Tuning a minibinder against a DUF5071 protein

The target is a DUF5071 domain-containing protein from Eubacteriales, possibly just one domain of the full protein.

Target sequence: MDKDLYIPKSKYDFETVERIRLTDPENIQDILPQIFQWIEDINWPIAPELVKILAGFDEMIIPYVIDLIQNPNGLREYSIYYFMLPLLSNKQLHLLKDELERVTNNPSFFESAEGYDKIAIKYIEKIY

Starting minibinder, 89 residues: DDAELLAEYPANELDPEERMRRLGLMESGLGRIERRARLYKALLKEEEEREARGEPNAGRLTPEERAAAQQRIANAERILREHREDAEQ

Backbone model:
Amino acid sequence: MDKDLYIPKSKYDFETVERIRLTDPENIQDILPQIFQWIEDINWPIAPELVKILAGFDEMIIPYVIDLIQNPNGLREYSIYYFMLPLLSNKQLHLLKDELERVTNNPSFFESAEGYDKIAIKYIEKIY
Amino acid sequence: DDAELLAEYPANELDPEERMRRLGLMESGLGRIERRARLYKALLKEEEEREARGEPNAGRLTPEERAAAQQRIANAERILREHREDAEQ
């Protein structure tokens, strides 16, 4: 399988997004970090649909969601908190519980300034 | 459920009209990016002015947080520039 066919080539590459949608997630598991780069700016044309597709990949995406929360850059964590977390199942949210508790109880300066601690509380309550 | 939480979260910071604009238009997301960059620029400027006056840093930002704020500003400016260039095509 040529996995390069499943990595978007531009912010307008809807053809690749459709390939990602139609394949078994296990076939592209090892390139998920590269695919996740394309949700950095939720304003990119393909990013909202990619967020929706990736949220449907069950638990395999959770390590990458945690990594984005822990390594923020002002853009990618916004896509996670505002657009991806609302689409996650309770099983997926449960796997984020420890990280969401860290954000709630001991937020970084930027997490507090962006209000992510308040978002984290809402999702913790949903898991409960 | 998850869809309900998405609808509620944007409302925490926005009135109903702005929420509808964000859900249907990418422009509201760019406005948020611009406002955050302006916030971080203002914070960095204030701390630089305190240092120039010889005042102790009130502990607002560590050196690591200052570097992260500068990086967040740079990322925001890159994205804002990209969208301006796209609109000019």
């Amino acid at each position: 399988m040529d996995k390069d066919l499943y990595i978007p080539k531009s912010k307008y590459d809807f053809e690749t997004v459709e390939r990602i949608r139609l394949t078994d997630p296990e076939n592209i598991q090892d390139i998920l970090p590269q695919i996740f780069q394309w949700i950095e700016d939720i304003n990119w044309p393909i990013a909202p649909e990619l967020v929706k597709i990736l949220a449907g990949f069950d638990e395999m995406i959770i390590p990458y969601v945690i990594d984005l929360i822990q390594n923020p850059n002002g853009l990618r964590e916004y896509s996670i908190y505002y657009f991806m977390l609302p689409l996650l199942s309770n099983k997926q949210l449960h796997l984020l519980k420890d990280e969401l508790e860290r954000v709630t109880n001991n937020p970084s300066f930027f997490e507090s300034a962006e209000g992510y601690d308040k978002i984290a509380i809402k999702y913790i309550e949903k898991i409960y | 459920d998850d869809a309900e939480l998405l609808a509620e979260y944007p409302a925490n910071e926005l009135d109903p009209e702005e929420r509808m604009r964000r859900l249907g238009l990418m422009e509201s997301g760019l406005g948020r990016i611009e406002r955050r960059a302006r916030l971080y620029k203002a914070l960095l400027k204030e701390e630089e002015e305190r240092e120039a006056r010889g005042e102790p840093n009130a502990g607002r930002l560590t050196p690591e947080e200052r570097a992260a704020a500068q990086q967040r500003i740079a990322n925001a400016e890159r994205i804002l520039r990209e969208h301006r260039e796209d609109a000019e095509q």

The site on the target mixes acidic residues (E40, D41, E77, E114) and the basic K11 with hydrophobic side chains (W44, Y78, F109, F110) and a loop running from P72 to L75. The binder faces it with helices 3 and 4.

All structures and binding effects here are computed, and only experiments could confirm them. Each round changes the binder and is compared with the parent, the best design so far. Changes carry forward only when computed binding goes up.

Round 1. What follows from E65→D and R78→E, both in helix 4? E65 rests against target F110, and R78 forms a salt bridge with target E40.

Result: Computed binding goes down, and the binder can no longer be placed reliably. An acid facing target E40 may be repelled, though the shorter side chain at 65 could also matter.

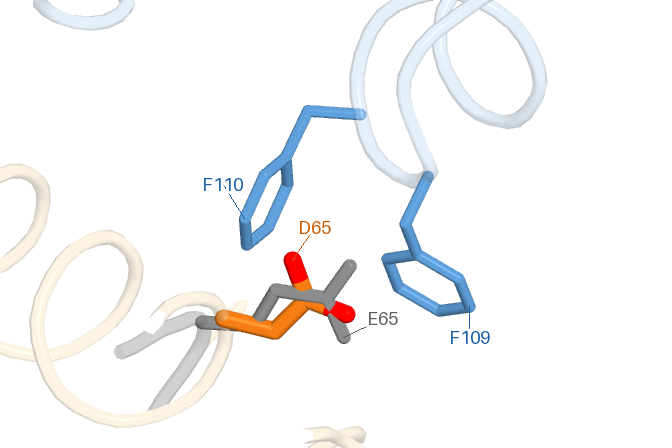
E65→D beside target F109 and F110, with the old side chain gray, the new one orange and target residues blue. Dashes in these pictures mark polar contacts in a single prediction; the text follows the consensus of the predictions, so the two can differ.

Round 2. What about L5→Y in helix 1 and L30→M in helix 3? L5 has no lasting contact with the target, while L30 grazes target N43.

Result: The pair lowers computed binding. The predicted arrangement is too uncertain for contacts to explain why.

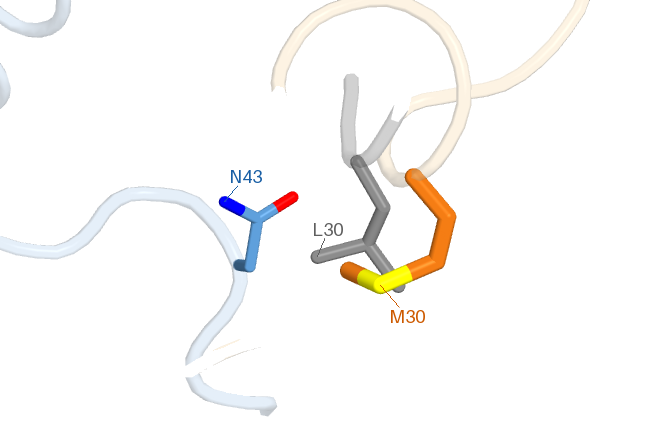
L30→M beside target N43.

Round 3. How does helix 4 take R78→T and D86→E? R78 pairs with target E40, while D86 has a salt bridge to target K11 and a hydrogen bond to target Y12.

Result: Computed binding falls, leaving no dependable model of the complex. Threonine cannot form a salt bridge, and the longer glutamate may fit poorly at 86.

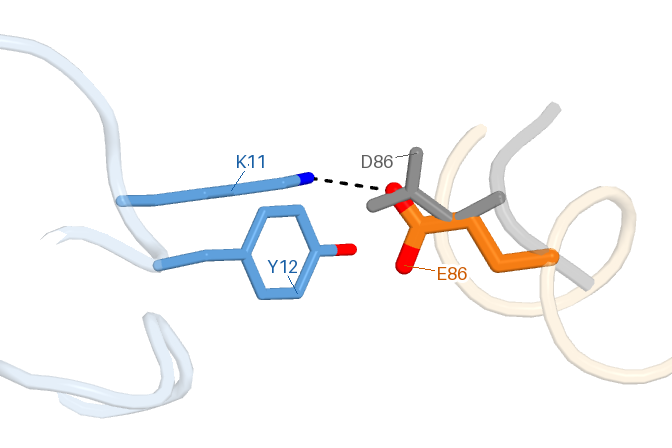
D86→E with target K11 and Y12.

Round 4. What do two aromatic changes, D1→F and E65→Y, bring? D1, at the chain's tip, makes no stable target contact, and E65 lies against target F110.

Result: Computed binding goes down sharply, and the binder's position becomes unclear. Tyrosine might crowd that part of the target, but its effect cannot be separated from that of D1→F.

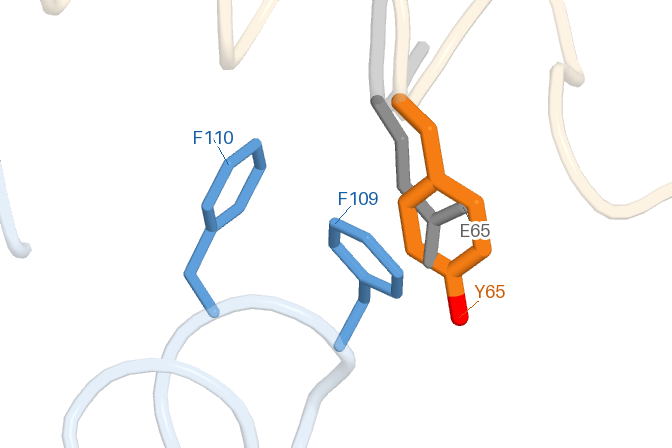
E65→Y near target F109 and F110.

Round 5. What if two side chains shrink, through L43→V and E65→A? L43 in helix 3 meets target F109, and E65 meets target F110.

Result: Computed binding drops, again without a trustworthy placement. The shorter side chains may cover these hydrophobic rings less well.

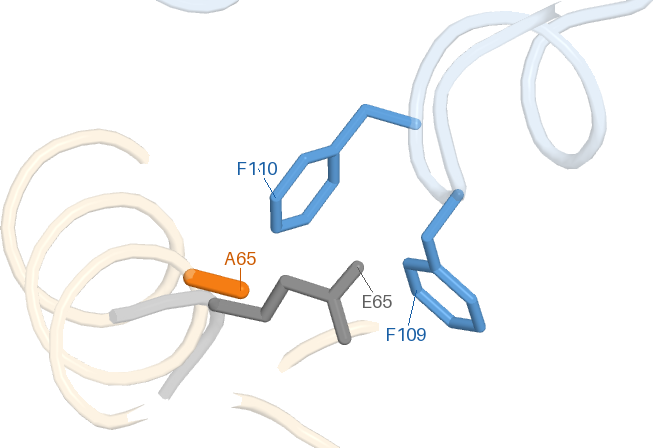
E65→A near target F109 and F110.

Round 6. How do L6→R and R72→H fare? L6 in helix 1 has no regular target partner. R72 in helix 4 lies along target N73, G74 and F110 and forms a salt bridge with target E77.

Result: Computed binding is about the same. In a shifted pose, H72 keeps the packing and hydrogen-bonds to the backbone of target N73, while R6 brushes target S112 and A113. The salt bridge seems dispensable, or the new contacts offset its loss.

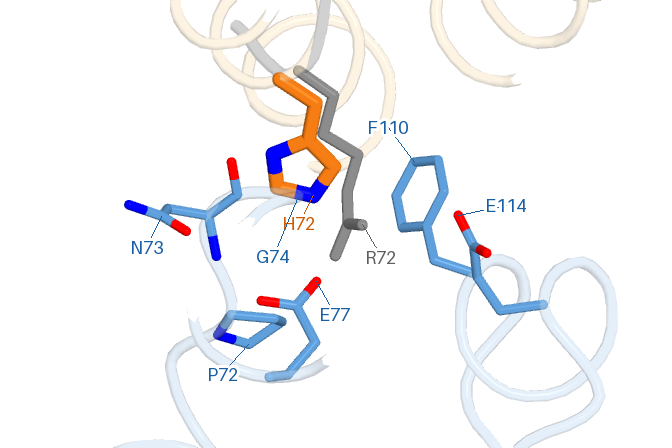
R72→H among target P72, N73, G74, E77, F110 and E114.

Round 7. What happens with M20→R in helix 2 and A76→M in helix 4? Neither original residue touches the target consistently.

Result: Computed binding goes up, and this design becomes the parent. The binder shifts and M76 settles against target G74, while R20 stays out of the interface. Glycine leaves its backbone exposed, and methionine can reach across to cover it, a plausible reason although neither change is tested alone.

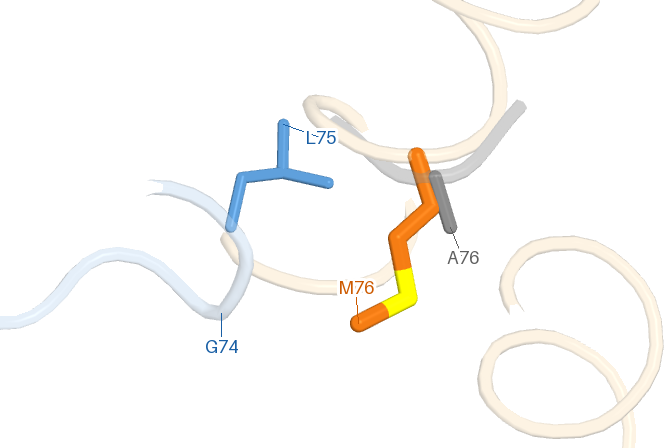
A76→M beside target G74 and L75.

Round 8. Where do Y9→V and E82→Y lead? Y9 sits in a loop with no steady hold on the target, and E82 in helix 4 skims target K11 and W44.

Result: There is a large drop in computed binding. V9 finds no partner, and Y82 leans on target K11, but the binder moves and its I79 leaves target W44. The new ring may displace helix 4, or removing Y9 may disturb the binder's fold.

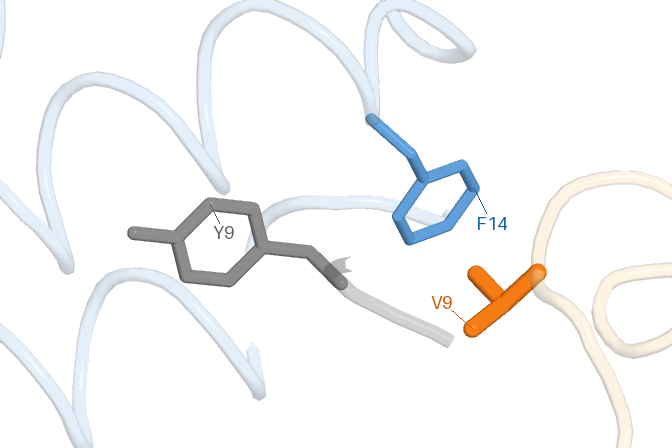
Y9→V with target F14, the old binder overlaid on the new pose.

Round 9. What if the same loop change, Y9→V, comes with L30→Q? L30 only lightly contacts target N43.

Result: Computed binding goes down. V9 remains off the target, and Q30 still only grazes target N43. As the binder shifts, its R36 hydrogen-bonds to the backbone of target G74, but its I33 and I79 lose target L75 and W44, respectively. Lost hydrophobic packing may be the cost. Y9→V is a suspect in both rounds, but is never isolated.

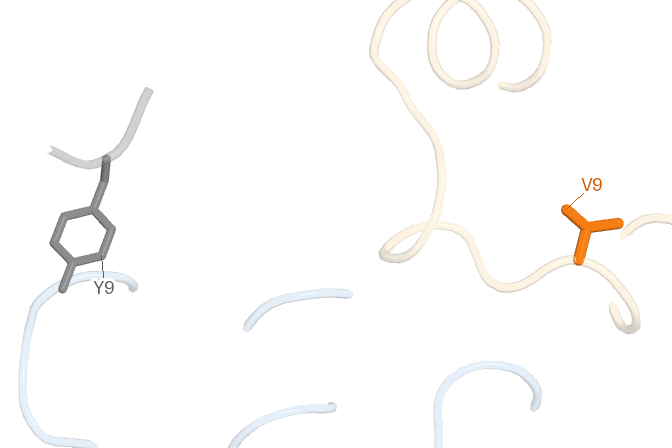
Y9→V, the old binder overlaid on the new pose, with no target residue near enough to draw.

Round 10. What comes of R36→P and A69→I? R36 in helix 3 forms a salt bridge with target E114, and A69 in helix 4 touches target F110.

Result: Computed binding falls steeply. P36 loses touch with the target, while I69 reaches target F109 and F110. The repositioned binder gains contacts from Y40 and R72 to target E114, but its L61 and E65 come off target F109 and F110, respectively. Proline removes a charge and probably distorts helix 3, and isoleucine may crowd its neighbours.

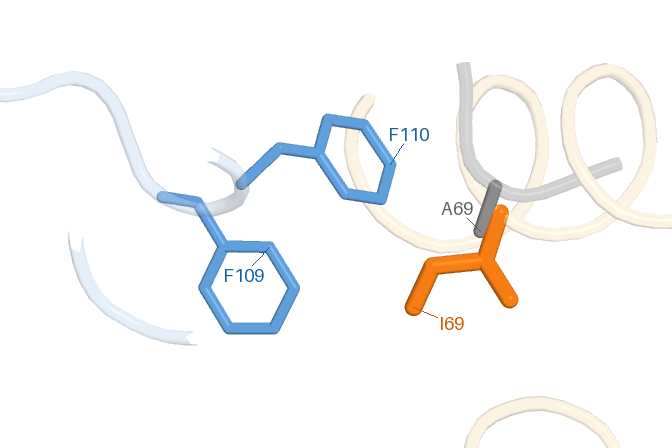
A69→I beside target F109 and F110.

Round 11. How about L39→F and I79→R? L39 in helix 3 has no lasting target contact, and I79 in helix 4 rests on target D41, W44 and L75.

Result: Computed binding rises, giving a new parent. F39 meets target A113, and R79 retains isoleucine's packing while adding salt bridges to target E40 and D41. Arginine likely suits this patch because its hydrocarbon stem covers the hydrophobic residues while its tip reaches the acids, though F39 may share the credit. The pose adjusts, bringing binder H83 against target N43, while binder N75, R78 and D86 lose their respective contacts with target L75, E40 and Y12.

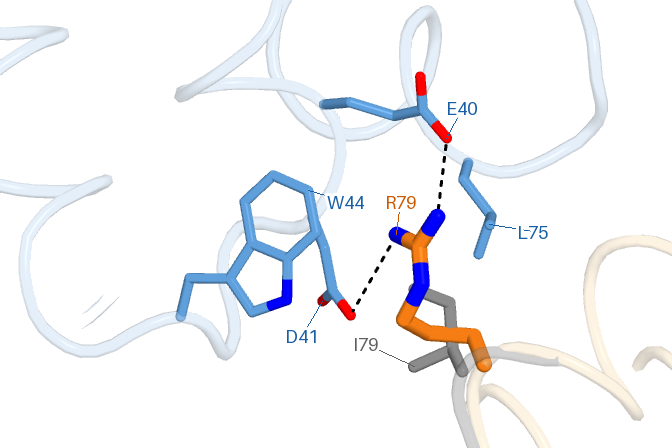
I79→R among target E40, D41, W44 and L75.

Round 12. What do E13→P and R72→P do? E13 is a loop residue outside the interface, while R72 contacts target N73, G74, E77 and F110.

Result: Computed binding goes down a long way. P13 stays off the target, and P72 keeps the packing without the salt bridge. Binder Y40 gains packing against target A113 and E114, but binder A68 and A69 leave target F110, and binder H83 loses its hydrogen bond to target D41. Since histidine is tolerated at 72 in round 6, a distorted helix is a likelier cause than the missing charge.

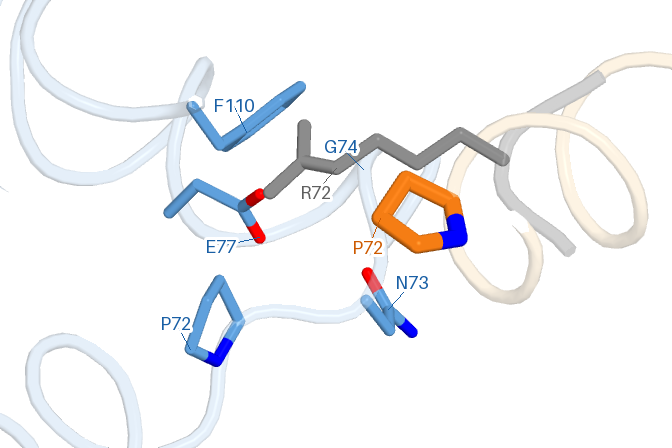
R72→P among target P72, N73, G74, E77 and F110.

Round 13. What if two arginines turn hydrophobic, through R72→M and R79→F? Besides their packing, R72 pairs with target E77, and R79 with target E40 and D41.

Result: Computed binding declines. Both replacements keep the packing, and M72 adds target P72, but their salt bridges are gone. With the binder shifted, its Y40 and H83 gain packing while its L30, A68 and A69 lose some. Together with round 11, this suggests that positive charge matters at 79, though M72 may contribute.

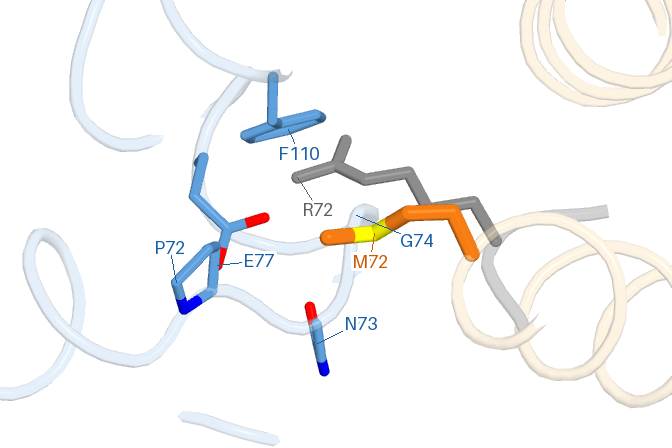
R72→M among target P72, N73, G74, E77 and F110.

Round 14. What is the effect of L30→V and A68→G? In this parent, L30 sits against target N43, and A68 in helix 4 against target F110.

Result: Computed binding goes up, and both changes pass into the parent. V30 stays on target N43, G68 only brushes target F110, and binder R72 leaves target N73 as the pose changes. Smaller side chains may let the helices seat better, but the contacts do not explain the gain.

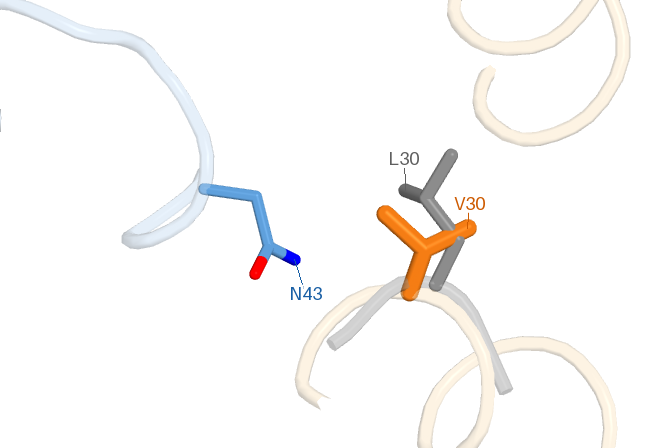
L30→V beside target N43.

Round 15. How do L14→I in a loop and E27→A in helix 2 turn out? Neither original residue has a regular target partner.

Result: Computed binding holds about level. The replacements also stay clear of the interface, which probably explains it.

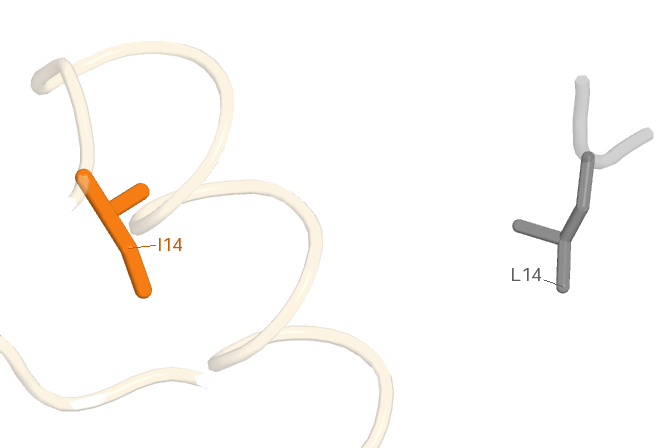
L14→I, the old binder overlaid on the new pose, with no target residue near enough to draw.

Round 16. What about S28→P and E65→N? S28 is in a loop without stable target contact, and E65 now rests on target F109.

Result: Computed binding is essentially unchanged, although the binder shifts. P28 stays off the target, and N65 touches both target F109 and F110. A loop probably accommodates proline more easily than a helix does.

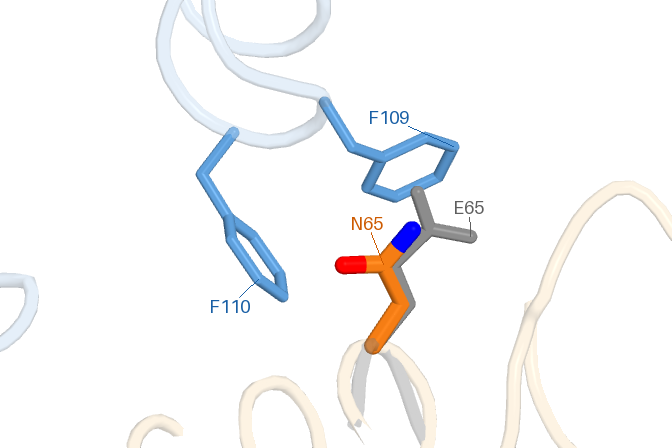
E65→N beside target F109 and F110.

Round 17. What happens when E65→N comes with R19→L in helix 2? E65 touches target F109, while R19 lies outside the interface.

Result: Computed binding stays much the same. L19 gains no target contact, and N65 again spans target F109 and F110, suggesting that this parent needs no charge at 65.

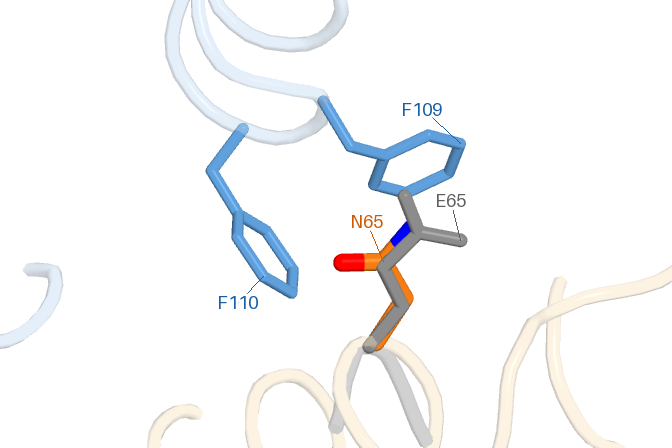
E65→N with target F109 and F110.

Round 18. And when E65→N comes with A7→D in helix 1? E65 again starts on target F109, and A7 has no lasting target contact.

Result: There is no clear change in computed binding. D7 remains off the target, and N65 meets target F109 and F110. That added contact appears to bring little. Aspartate, tyrosine and alanine at 65 accompany losses, but in a different parent and with other changes.

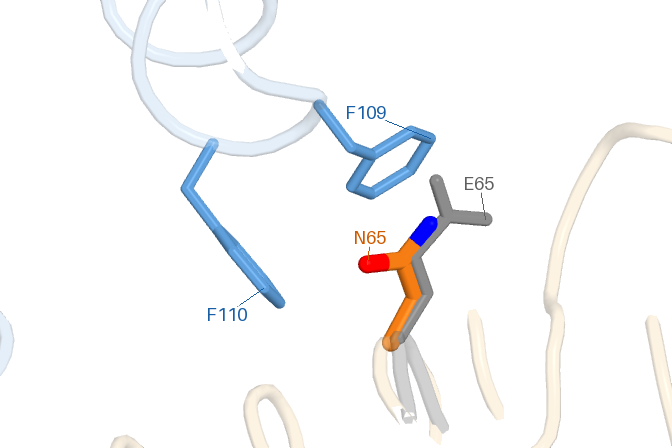
E65→N near target F109 and F110.

The best design comes from round 14, with computed binding far above the start. It carries M20→R, L30→V, L39→F, A68→G, A76→M and I79→R.

Final sequence: DDAELLAEYPANELDPEERRRRLGLMESGVGRIERRARFYKALLKEEEEREARGEPNAGRLTPEERAGAQQRIANMERRLREHREDAEQ

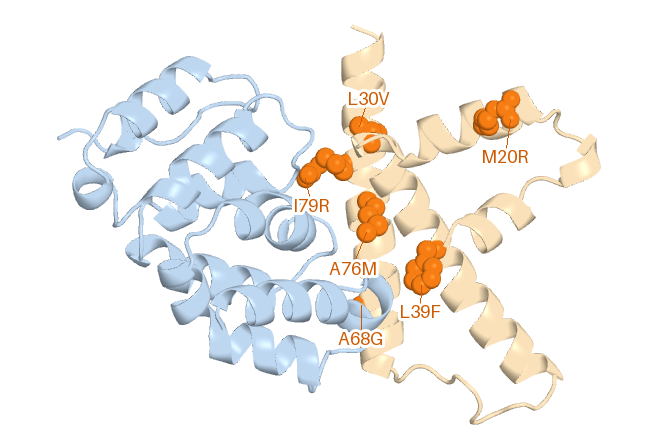
The final complex, with the target pale blue, the binder pale orange and side chains that differ from the start as orange spheres.

The predictions favor a binder that covers the target's hydrophobic surfaces while matching nearby charges. On helix 4, that means arginine at 79 to span target E40, D41, W44 and L75, and a long nonpolar side chain such as methionine at 76 over target G74. Polar binder residues flank them: N75 bonds to the backbone of target N73, H83 to target D41, and D86 pairs with target K11.

On helix 3, the favored design directs R32, R36 and Y40 at target E114, with hydrophobic I33 on target L75 and F39 on target A113. Binder positions 43, 61 and 65 cover target F109, while 40, 69 and 72 cover target F110. Compact residues at binder positions 30 and 68 are favored as a pair.

Because all changes come in pairs, the cautions are inferences. The predictions argue against proline within the contacting helices, against stripping the charge from binder 72 and 79 together, and against an acid facing target E40. They also discourage tyrosine at binder 65 or 82, and valine in place of binder Y9.